Reading the interface between a minibinder and ACR

The starting design is a 79-residue minibinder that sits against ACR, a protein from Bacillota, using a helix and part of a sheet.

Target sequence: MKKKIACAGRILWDSVETANSFFKRFKGLMGRRSLLESEGMLITCCNQVHTFNMRFTIDVIYLSKQMRVVRVDTLPPNRIGPFVKNAVSVLEVAAGTSALNGIKLGDELALI

Starting design: DEEEFKEVMEKVAKAVAKDLLGPDVLKSTGKAEMHGGNSLTYTFTYDGKEYVAEYEEDGSLKVFEKSNPDAILHEVKFR

Structure prediction before any mutation:
């Protein structure tokens, strides 16, 4: 079931999948050709990511337990991202859409 | 598919091991295995010691020496 990510009452991504199992978390976005600007994947229990065998660049938004943005990266394919100690989940979205949606450190996101 | 997961597990394990053990680990060889459909391991030899990187259902990625699995050298929540 796809969900939405909102900030300050505005929907920013409206087609977000949740990765909450071994296969979903490890697979992530592997095998896909791209993401639409409204698409994303929220990966739970996660504070470091990879992009090995991915086909496109993504924005990676690291979230605290309160769903606050603690770090934002843009990762091309075939990379390993940083260990982000204070993150408990990660939102992966189309490259550039974090900037388009005005994401800043400390923003509190909501999953709806 | 299982073969792609094993390939990626090797790449991930080497990237993590490089930060832990040093860059020469990228030249090592090892074996990736998928266990019961809920964990992945990469076993490799470096500097005369055998190491295991293990990714499990709870999202943990752990690195340890095979001879001393209770002494975890590295652990993160990973995907």

The binder's first helix lies across target Phe26, Met30 and Phe52. Its last strand pairs with the target's backbone from Asn47 to His50, and binder Arg79 forms a salt bridge with target Glu92. All structures and binding changes here are computed, not measured. Each round makes substitutions in the reference, the best binder so far, and is compared with it.

1. Problem: How would you rate Phe5Tyr, Asn38Val and Gly59Glu for binding? Solution: Harmful, by prediction. Binder Phe5 packs against target Phe23, Phe26, Lys27 and Met30 in the reference, while positions 38 and 59 only graze the target. A hydroxyl may suit that greasy patch poorly, but the variant cannot be placed reliably, so the cause stays open.

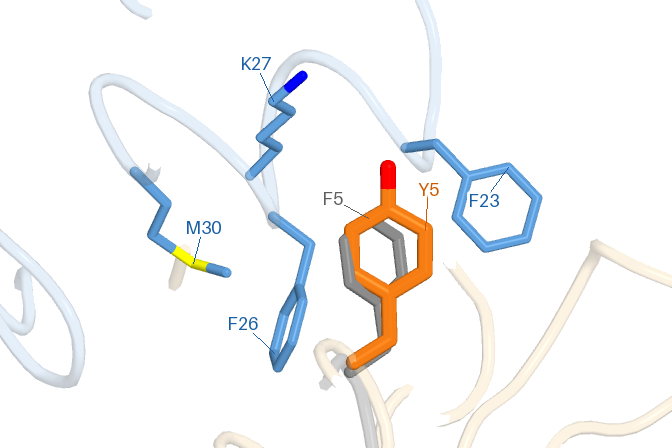
Phe5Tyr beside target Phe23, Phe26, Lys27 and Met30, with the old side chain gray, the new one orange and target residues blue. In every panel, a dashed line is a polar contact in that particular model; a bond that most other predictions lack is treated as absent in the text.

2. Problem: Do Val8Ile, Glu56Tyr and Glu57Lys make the binder stick better? Solution: No, predicted binding is worse. On the helix, Ile8 keeps valine's contacts with target Phe26, Met30 and Asn53 and adds Phe52. The other contacts are unchanged and do not explain the loss, though Lys57 brings positive charge near target Arg25.

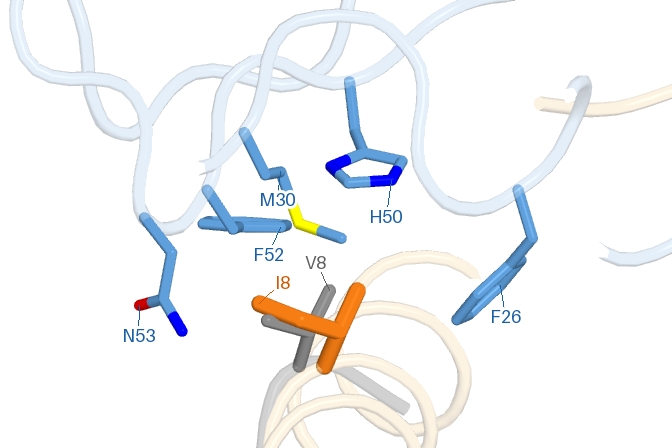
Val8Ile with target Phe26, Met30, His50, Phe52 and Asn53.

3. Problem: What do Phe5Tyr, Tyr55Glu and Arg79Thr do to recognition of the target? Solution: Predicted recognition suffers greatly, and no dependable pose emerges. Glu55 puts a charge where a ring meets target Phe22 and Phe26. Thr79 is short and uncharged, unable to replace arginine's salt bridge. Either could matter, as could Tyr5.

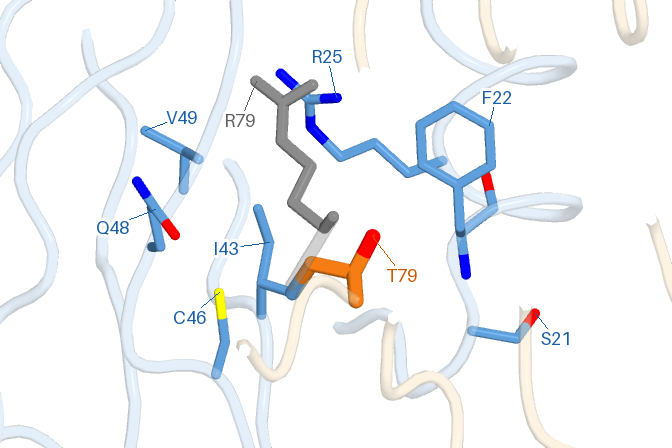
Arg79Thr among target Phe22, Arg25, Ile43, Cys46, Gln48 and Val49.

4. Problem: How do Phe5Gly, Glu56Ile and Asp58Tyr rate? Solution: Very harmful, in the prediction. Positions 56 and 58 are marginal to the interface, whereas Gly5 removes the ring against target Phe23 and Phe26 and may loosen the helix. With the pose uncertain, that explanation is only an inference.

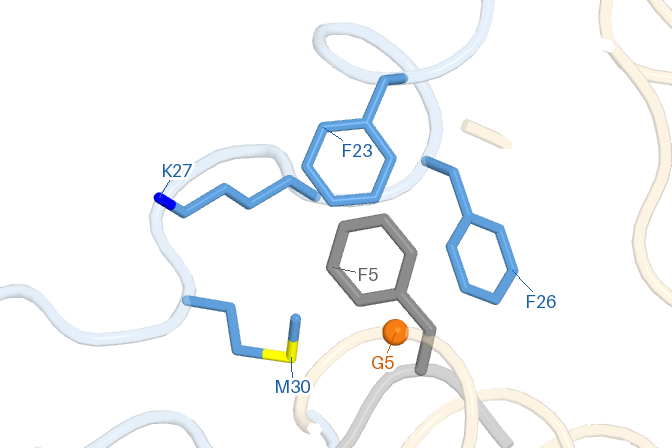
Phe5Gly beside target Phe23, Phe26, Lys27 and Met30.

5. Problem: Does the binder hold on better with Lys77Met and Phe78His? Solution: No, it is expected to bind worse. Both sit in the pairing strand, where Phe78 rests on target Gln48, Val49, His50 and Ile80. Polar histidine may serve that site poorly, although the modelled complex is too uncertain to show it.

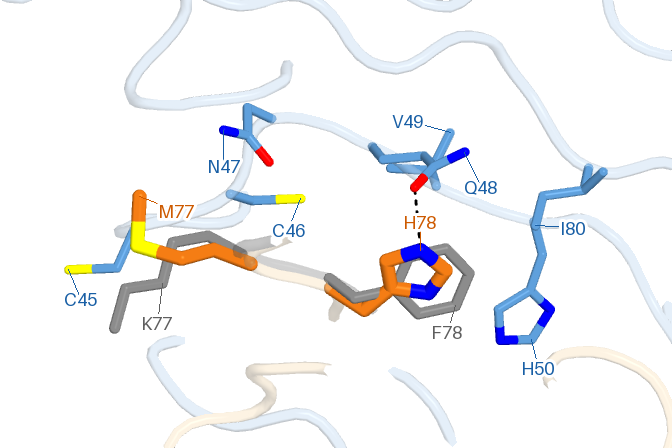
Phe78His and Lys77Met near target Cys46, Gln48, Val49, His50 and Ile80.

6. Problem: How is recognition affected by Val16Ile, Asn38Ser and Asp58Glu? Solution: It looks essentially the same in the prediction. The longer Ile16 reaches from the helix to pack on target Ile80, which valine only brushes. The two loop positions remain peripheral, and the starting design stays the reference.

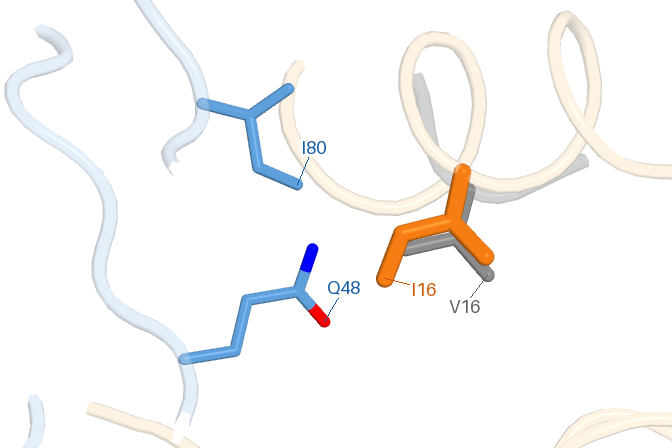
Val16Ile with target Gln48 and Ile80.

7. Problem: What is your verdict on Glu4Arg, Glu56Asn and Arg79Glu? Solution: Most likely harmful to computed binding. Arg4 replaces a hydrogen-bond partner of target Asn53, and Glu79 swaps attraction to target Glu92 for possible repulsion. That reversal is a plausible culprit, but there is no trustworthy pose to check.

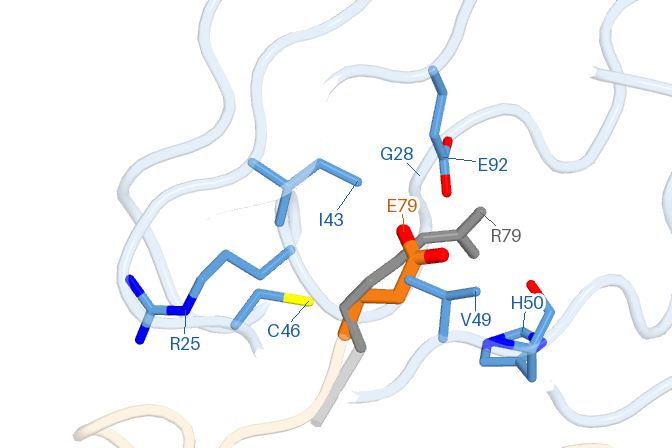
Arg79Glu with target Arg25, Ile43, Cys46, His50 and Glu92.

8. Problem: Do Tyr55Trp, Glu57Tyr and Gly59Pro tighten binding? Solution: No, they are predicted to weaken it. Trp55 still covers target Phe22 and Phe26, and Pro59 packs on target Arg25. However, position 57 loses its backbone hydrogen bond to that arginine, and binder Phe5 leaves target Lys27 and Met30. Bulkier rings and a rigid proline may disturb the fit.

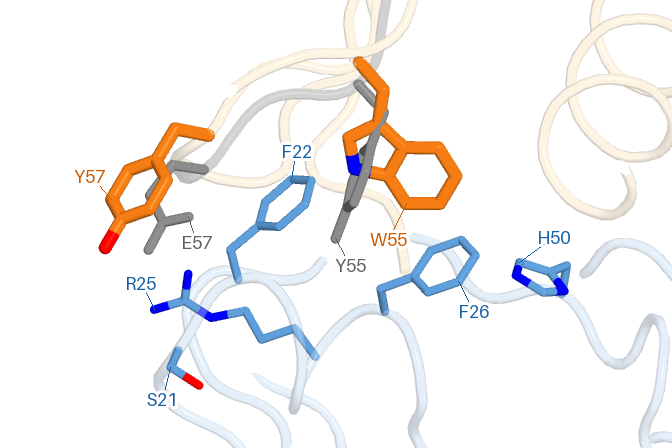
Tyr55Trp and Glu57Tyr near target Phe22, Arg25 and Phe26.

9. Problem: What happens to recognition with Glu7Gln, Lys11Tyr and Phe78Leu? Solution: It is predicted to suffer. Gln7 makes no lasting contact. Tyr11 stays on target Phe52 but hydrogen-bonds to target Asn78 instead of Asn53. The smaller Leu78 keeps target His50 and Ile80 while releasing Gln48 and Val49, and binder Phe5 slips off target Phe26 and Met30. No single substitution can be blamed.

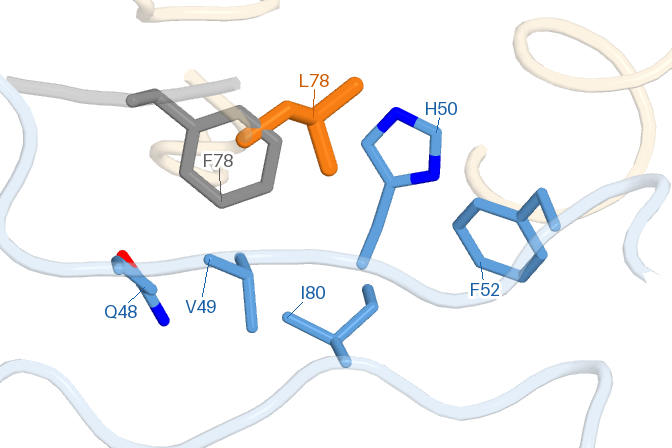
Phe78Leu with target Gln48, Val49, His50, Phe52 and Ile80.

10. Problem: How would you judge Glu4Leu, Val8Ala and Val12Ala? Solution: Neutral, by prediction, so the reference stands. Leu4 packs on target Met30 and Asn53. Ala8 still meets target Phe26 and Met30, and Ala12 still meets target His50 and Phe52. The helix seems to lie close enough for methyl groups to serve.

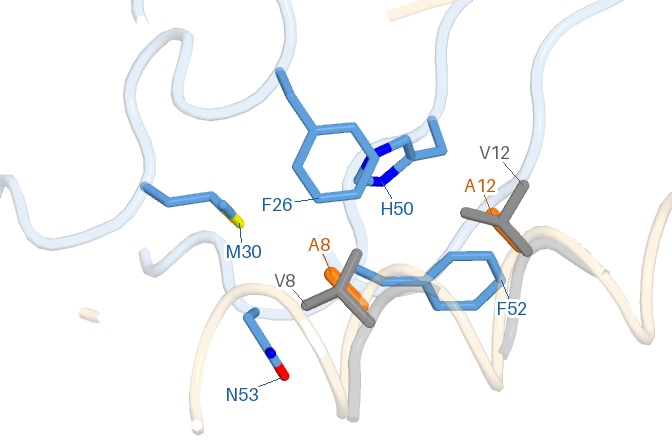
Val8Ala and Val12Ala facing target Phe26, Met30, His50, Phe52 and Asn53.

11. Problem: Do Glu4Leu and Val76Ser make the binder stick better? Solution: Yes, predicted binding improves, and this becomes the reference. Ser76, in the last strand, keeps contact with target Phe83 and gains a hydrogen bond to target Gln48 that valine's side chain cannot make. Leu4 packs on target Asn53, while binder Lys11 loses its hydrogen bond there. The hydroxyl plausibly helps, but is not tested alone.

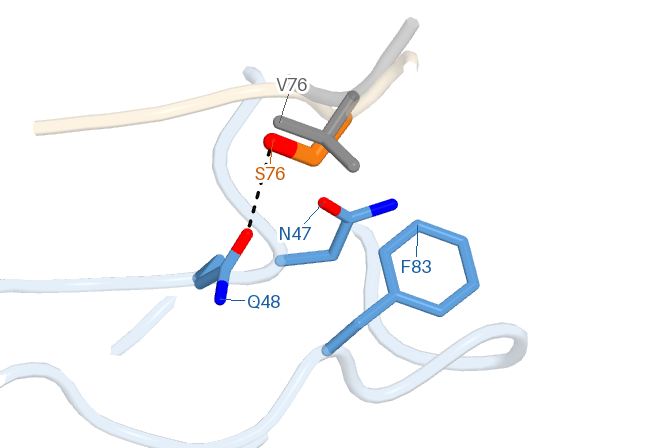
Val76Ser with target Asn47, Gln48 and Phe83.

12. Problem: How does recognition respond to Val16Leu, Glu57Asp and Gly59Leu? Solution: It improves in the prediction, and all three are carried forward. Leu16 packs on target Ile80, and Leu59 supplies a side chain against target Arg25 and Cys45 where glycine has none. This added nonpolar contact may outweigh the backbone hydrogen bond to target Arg25 that position 57 gives up.

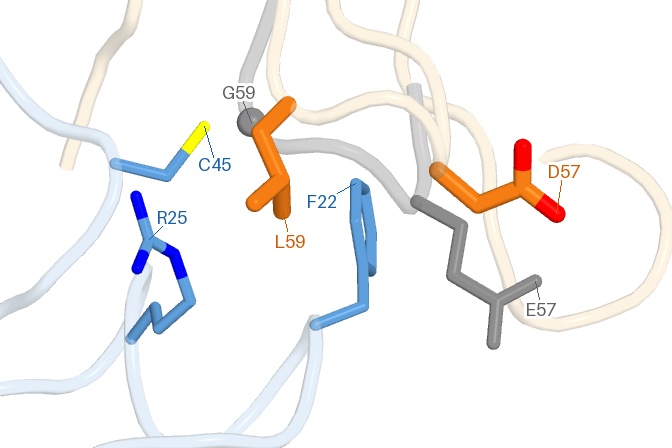
Gly59Leu and Glu57Asp beside target Phe22, Arg25 and Cys45.

13. Problem: How should Asp1Glu, Lys11Leu and Lys77Glu be rated? Solution: Harmful, as modelled. Glu1 has no steady contact, and Leu11 stays on target Phe52 but cannot hydrogen-bond to target Asn53. Glu77 preserves the strand pairing, yet both it and binder Leu59 lose target Cys45. Lysine's length or charge may matter at either site.

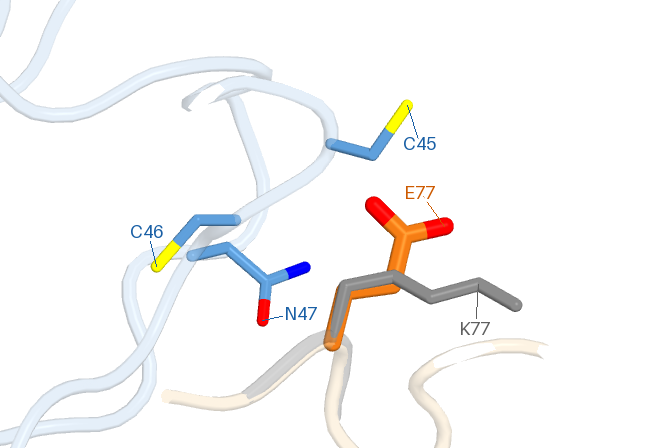
Lys77Glu near target Cys45, Cys46 and Asn47.

14. Problem: Is binding stronger with Leu21Phe, Asp57Glu and Phe78Leu? Solution: Yes, it is predicted to be, giving a new reference. Phe21 stays off the interface. The restored Glu57 packs on target Phe22, as binder Phe5 and Asn38 now do. Leu78 drops target Phe26 and Val49 but holds Gln48, His50 and Ile80. Since Phe78Leu also appears in the losing round 9, leucine seems acceptable here without necessarily causing the gain.

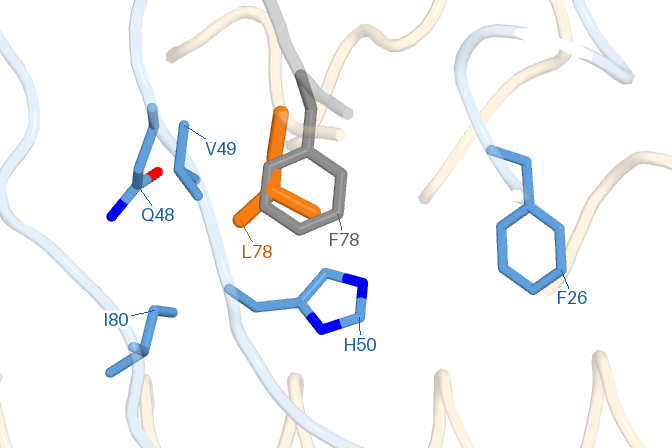
Phe78Leu with target Phe26, Gln48, Val49, His50 and Ile80.

15. Problem: What do Met9Phe, Leu16Val and Leu20Ile mean for recognition? Solution: Computed recognition declines. Phe9 only skims target Phe26, which flexible methionine packs against, and Ile20 is away from the target. Val16 still touches target Ile80, but binder Leu78 no longer does, suggesting looser packing there.

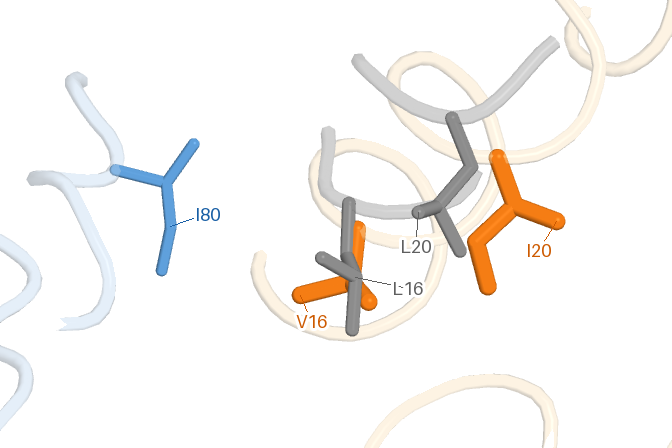
Leu16Val and Leu20Ile, with target Ile80.

16. Problem: How would you rate Leu16Val, Leu20Ile and Ser28Val? Solution: Harmful, according to the prediction. Positions 20 and 28 make no steady target contact, and binder Leu78 again loses target Ile80 although Val16 keeps it. This points toward the shorter side chain at 16, though the other two could affect the binder's fold.

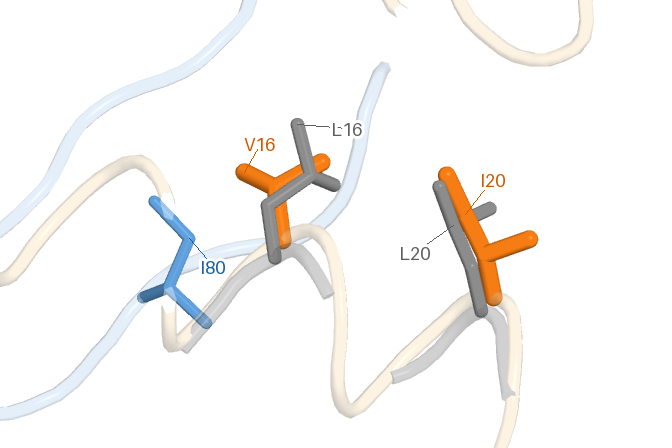
Leu16Val and Leu20Ile shown alongside target Ile80.

17. Problem: Do Leu16Val, Leu59Asn and His74Tyr improve the binder's grip? Solution: No, modelled binding is worse. Asn59 hydrogen-bonds to target Arg25 and the backbone of target Thr44 and Cys45, but abandons target Phe22, as do binder Phe5 and Asn38. Tyr74 keeps histidine's hydrogen bond to target Gln48, and Val16 scarcely reaches target Ile80. The new polar bonds apparently do not repay the lost packing.

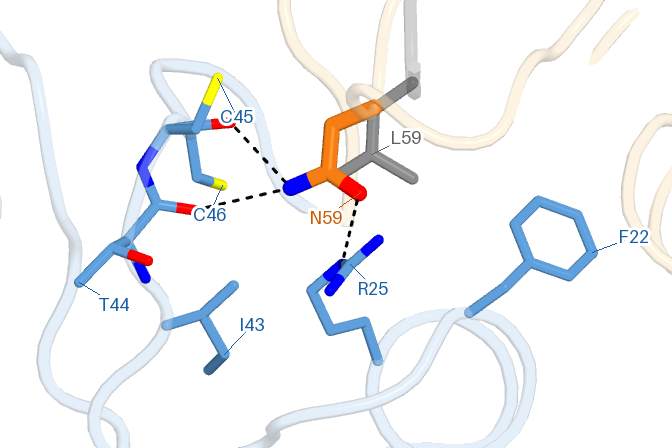
Leu59Asn among target Phe22, Arg25, Thr44 and Cys45.

18. Problem: How do Glu7Asp and Asn68Lys affect recognition? Solution: Predicted recognition is about the same, and neither is kept. Helix position 7 and loop position 68 have no steady target contact before or after, and polar residues replace polar ones.

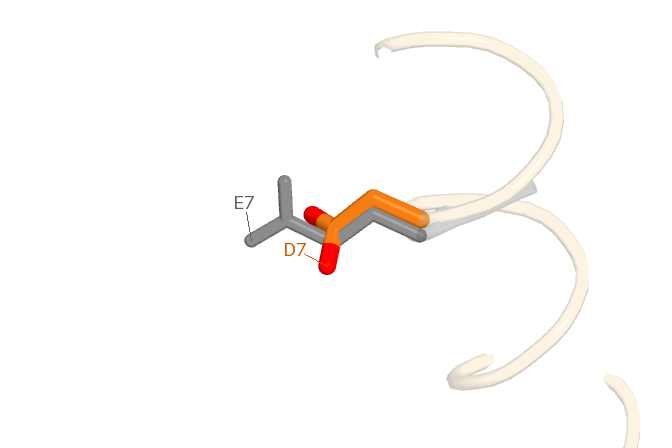
Glu7Asp, with no target residue close enough to be drawn.

19. Problem: What rating do His74Leu and Leu78His deserve? Solution: Very harmful to predicted binding. Leu74 cannot make the hydrogen bond to target Gln48. His78 retains leucine's contacts and adds target Val49, but sets a polar ring against target Ile80, perhaps at a cost, as in round 5. Contacts from binder Phe5 and Asn38 to target Phe22, and Met9 to target Phe26, also disappear.

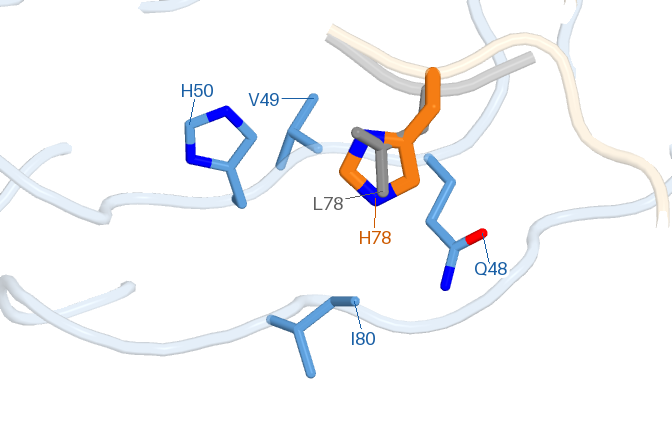
Leu78His with target Gln48, Val49, His50 and Ile80.

The best design is the reference from round 14, with a confidently modelled interface and far better predicted binding than the start. It carries Glu4Leu, Val16Leu, Leu21Phe, Gly59Leu, Val76Ser and Phe78Leu.

Final design: DEELFKEVMEKVAKALAKDLFGPDVLKSTGKAEMHGGNSLTYTFTYDGKEYVAEYEEDLSLKVFEKSNPDAILHESKLR

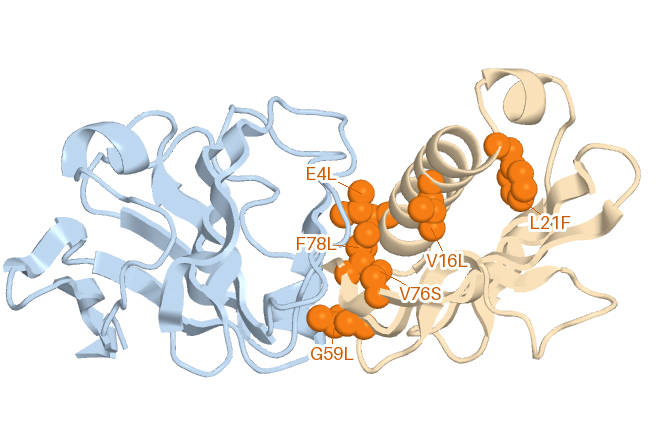
The whole final complex, with the target pale blue, the binder pale orange and side chains that differ from the start as orange spheres.

For this target, the predictions favor a paired strand flanked by nonpolar packing. In the strand, they favor Lys77 along target Asn47 and Gln48, a hydrophobic residue at 78 against target His50 and Ile80, and Arg79 reaching target Glu92. Nearby, His74 and Ser76 offer hydrogen bonds to target Gln48.

On the helix, they favor Phe5 and Met9 against target Phe26, compact nonpolar residues at 8 and 12, Lys11 along target Phe52, and leucine at 16 against target Ile80. Leu59 and Glu57 help cover target Phe22.

The changes to avoid appear to be replacing Phe5 or Arg79, putting histidine at 78, shortening Leu16 to valine, and trading packing at 59 for polar bonds. Because substitutions always come in groups, each of these preferences is an inference.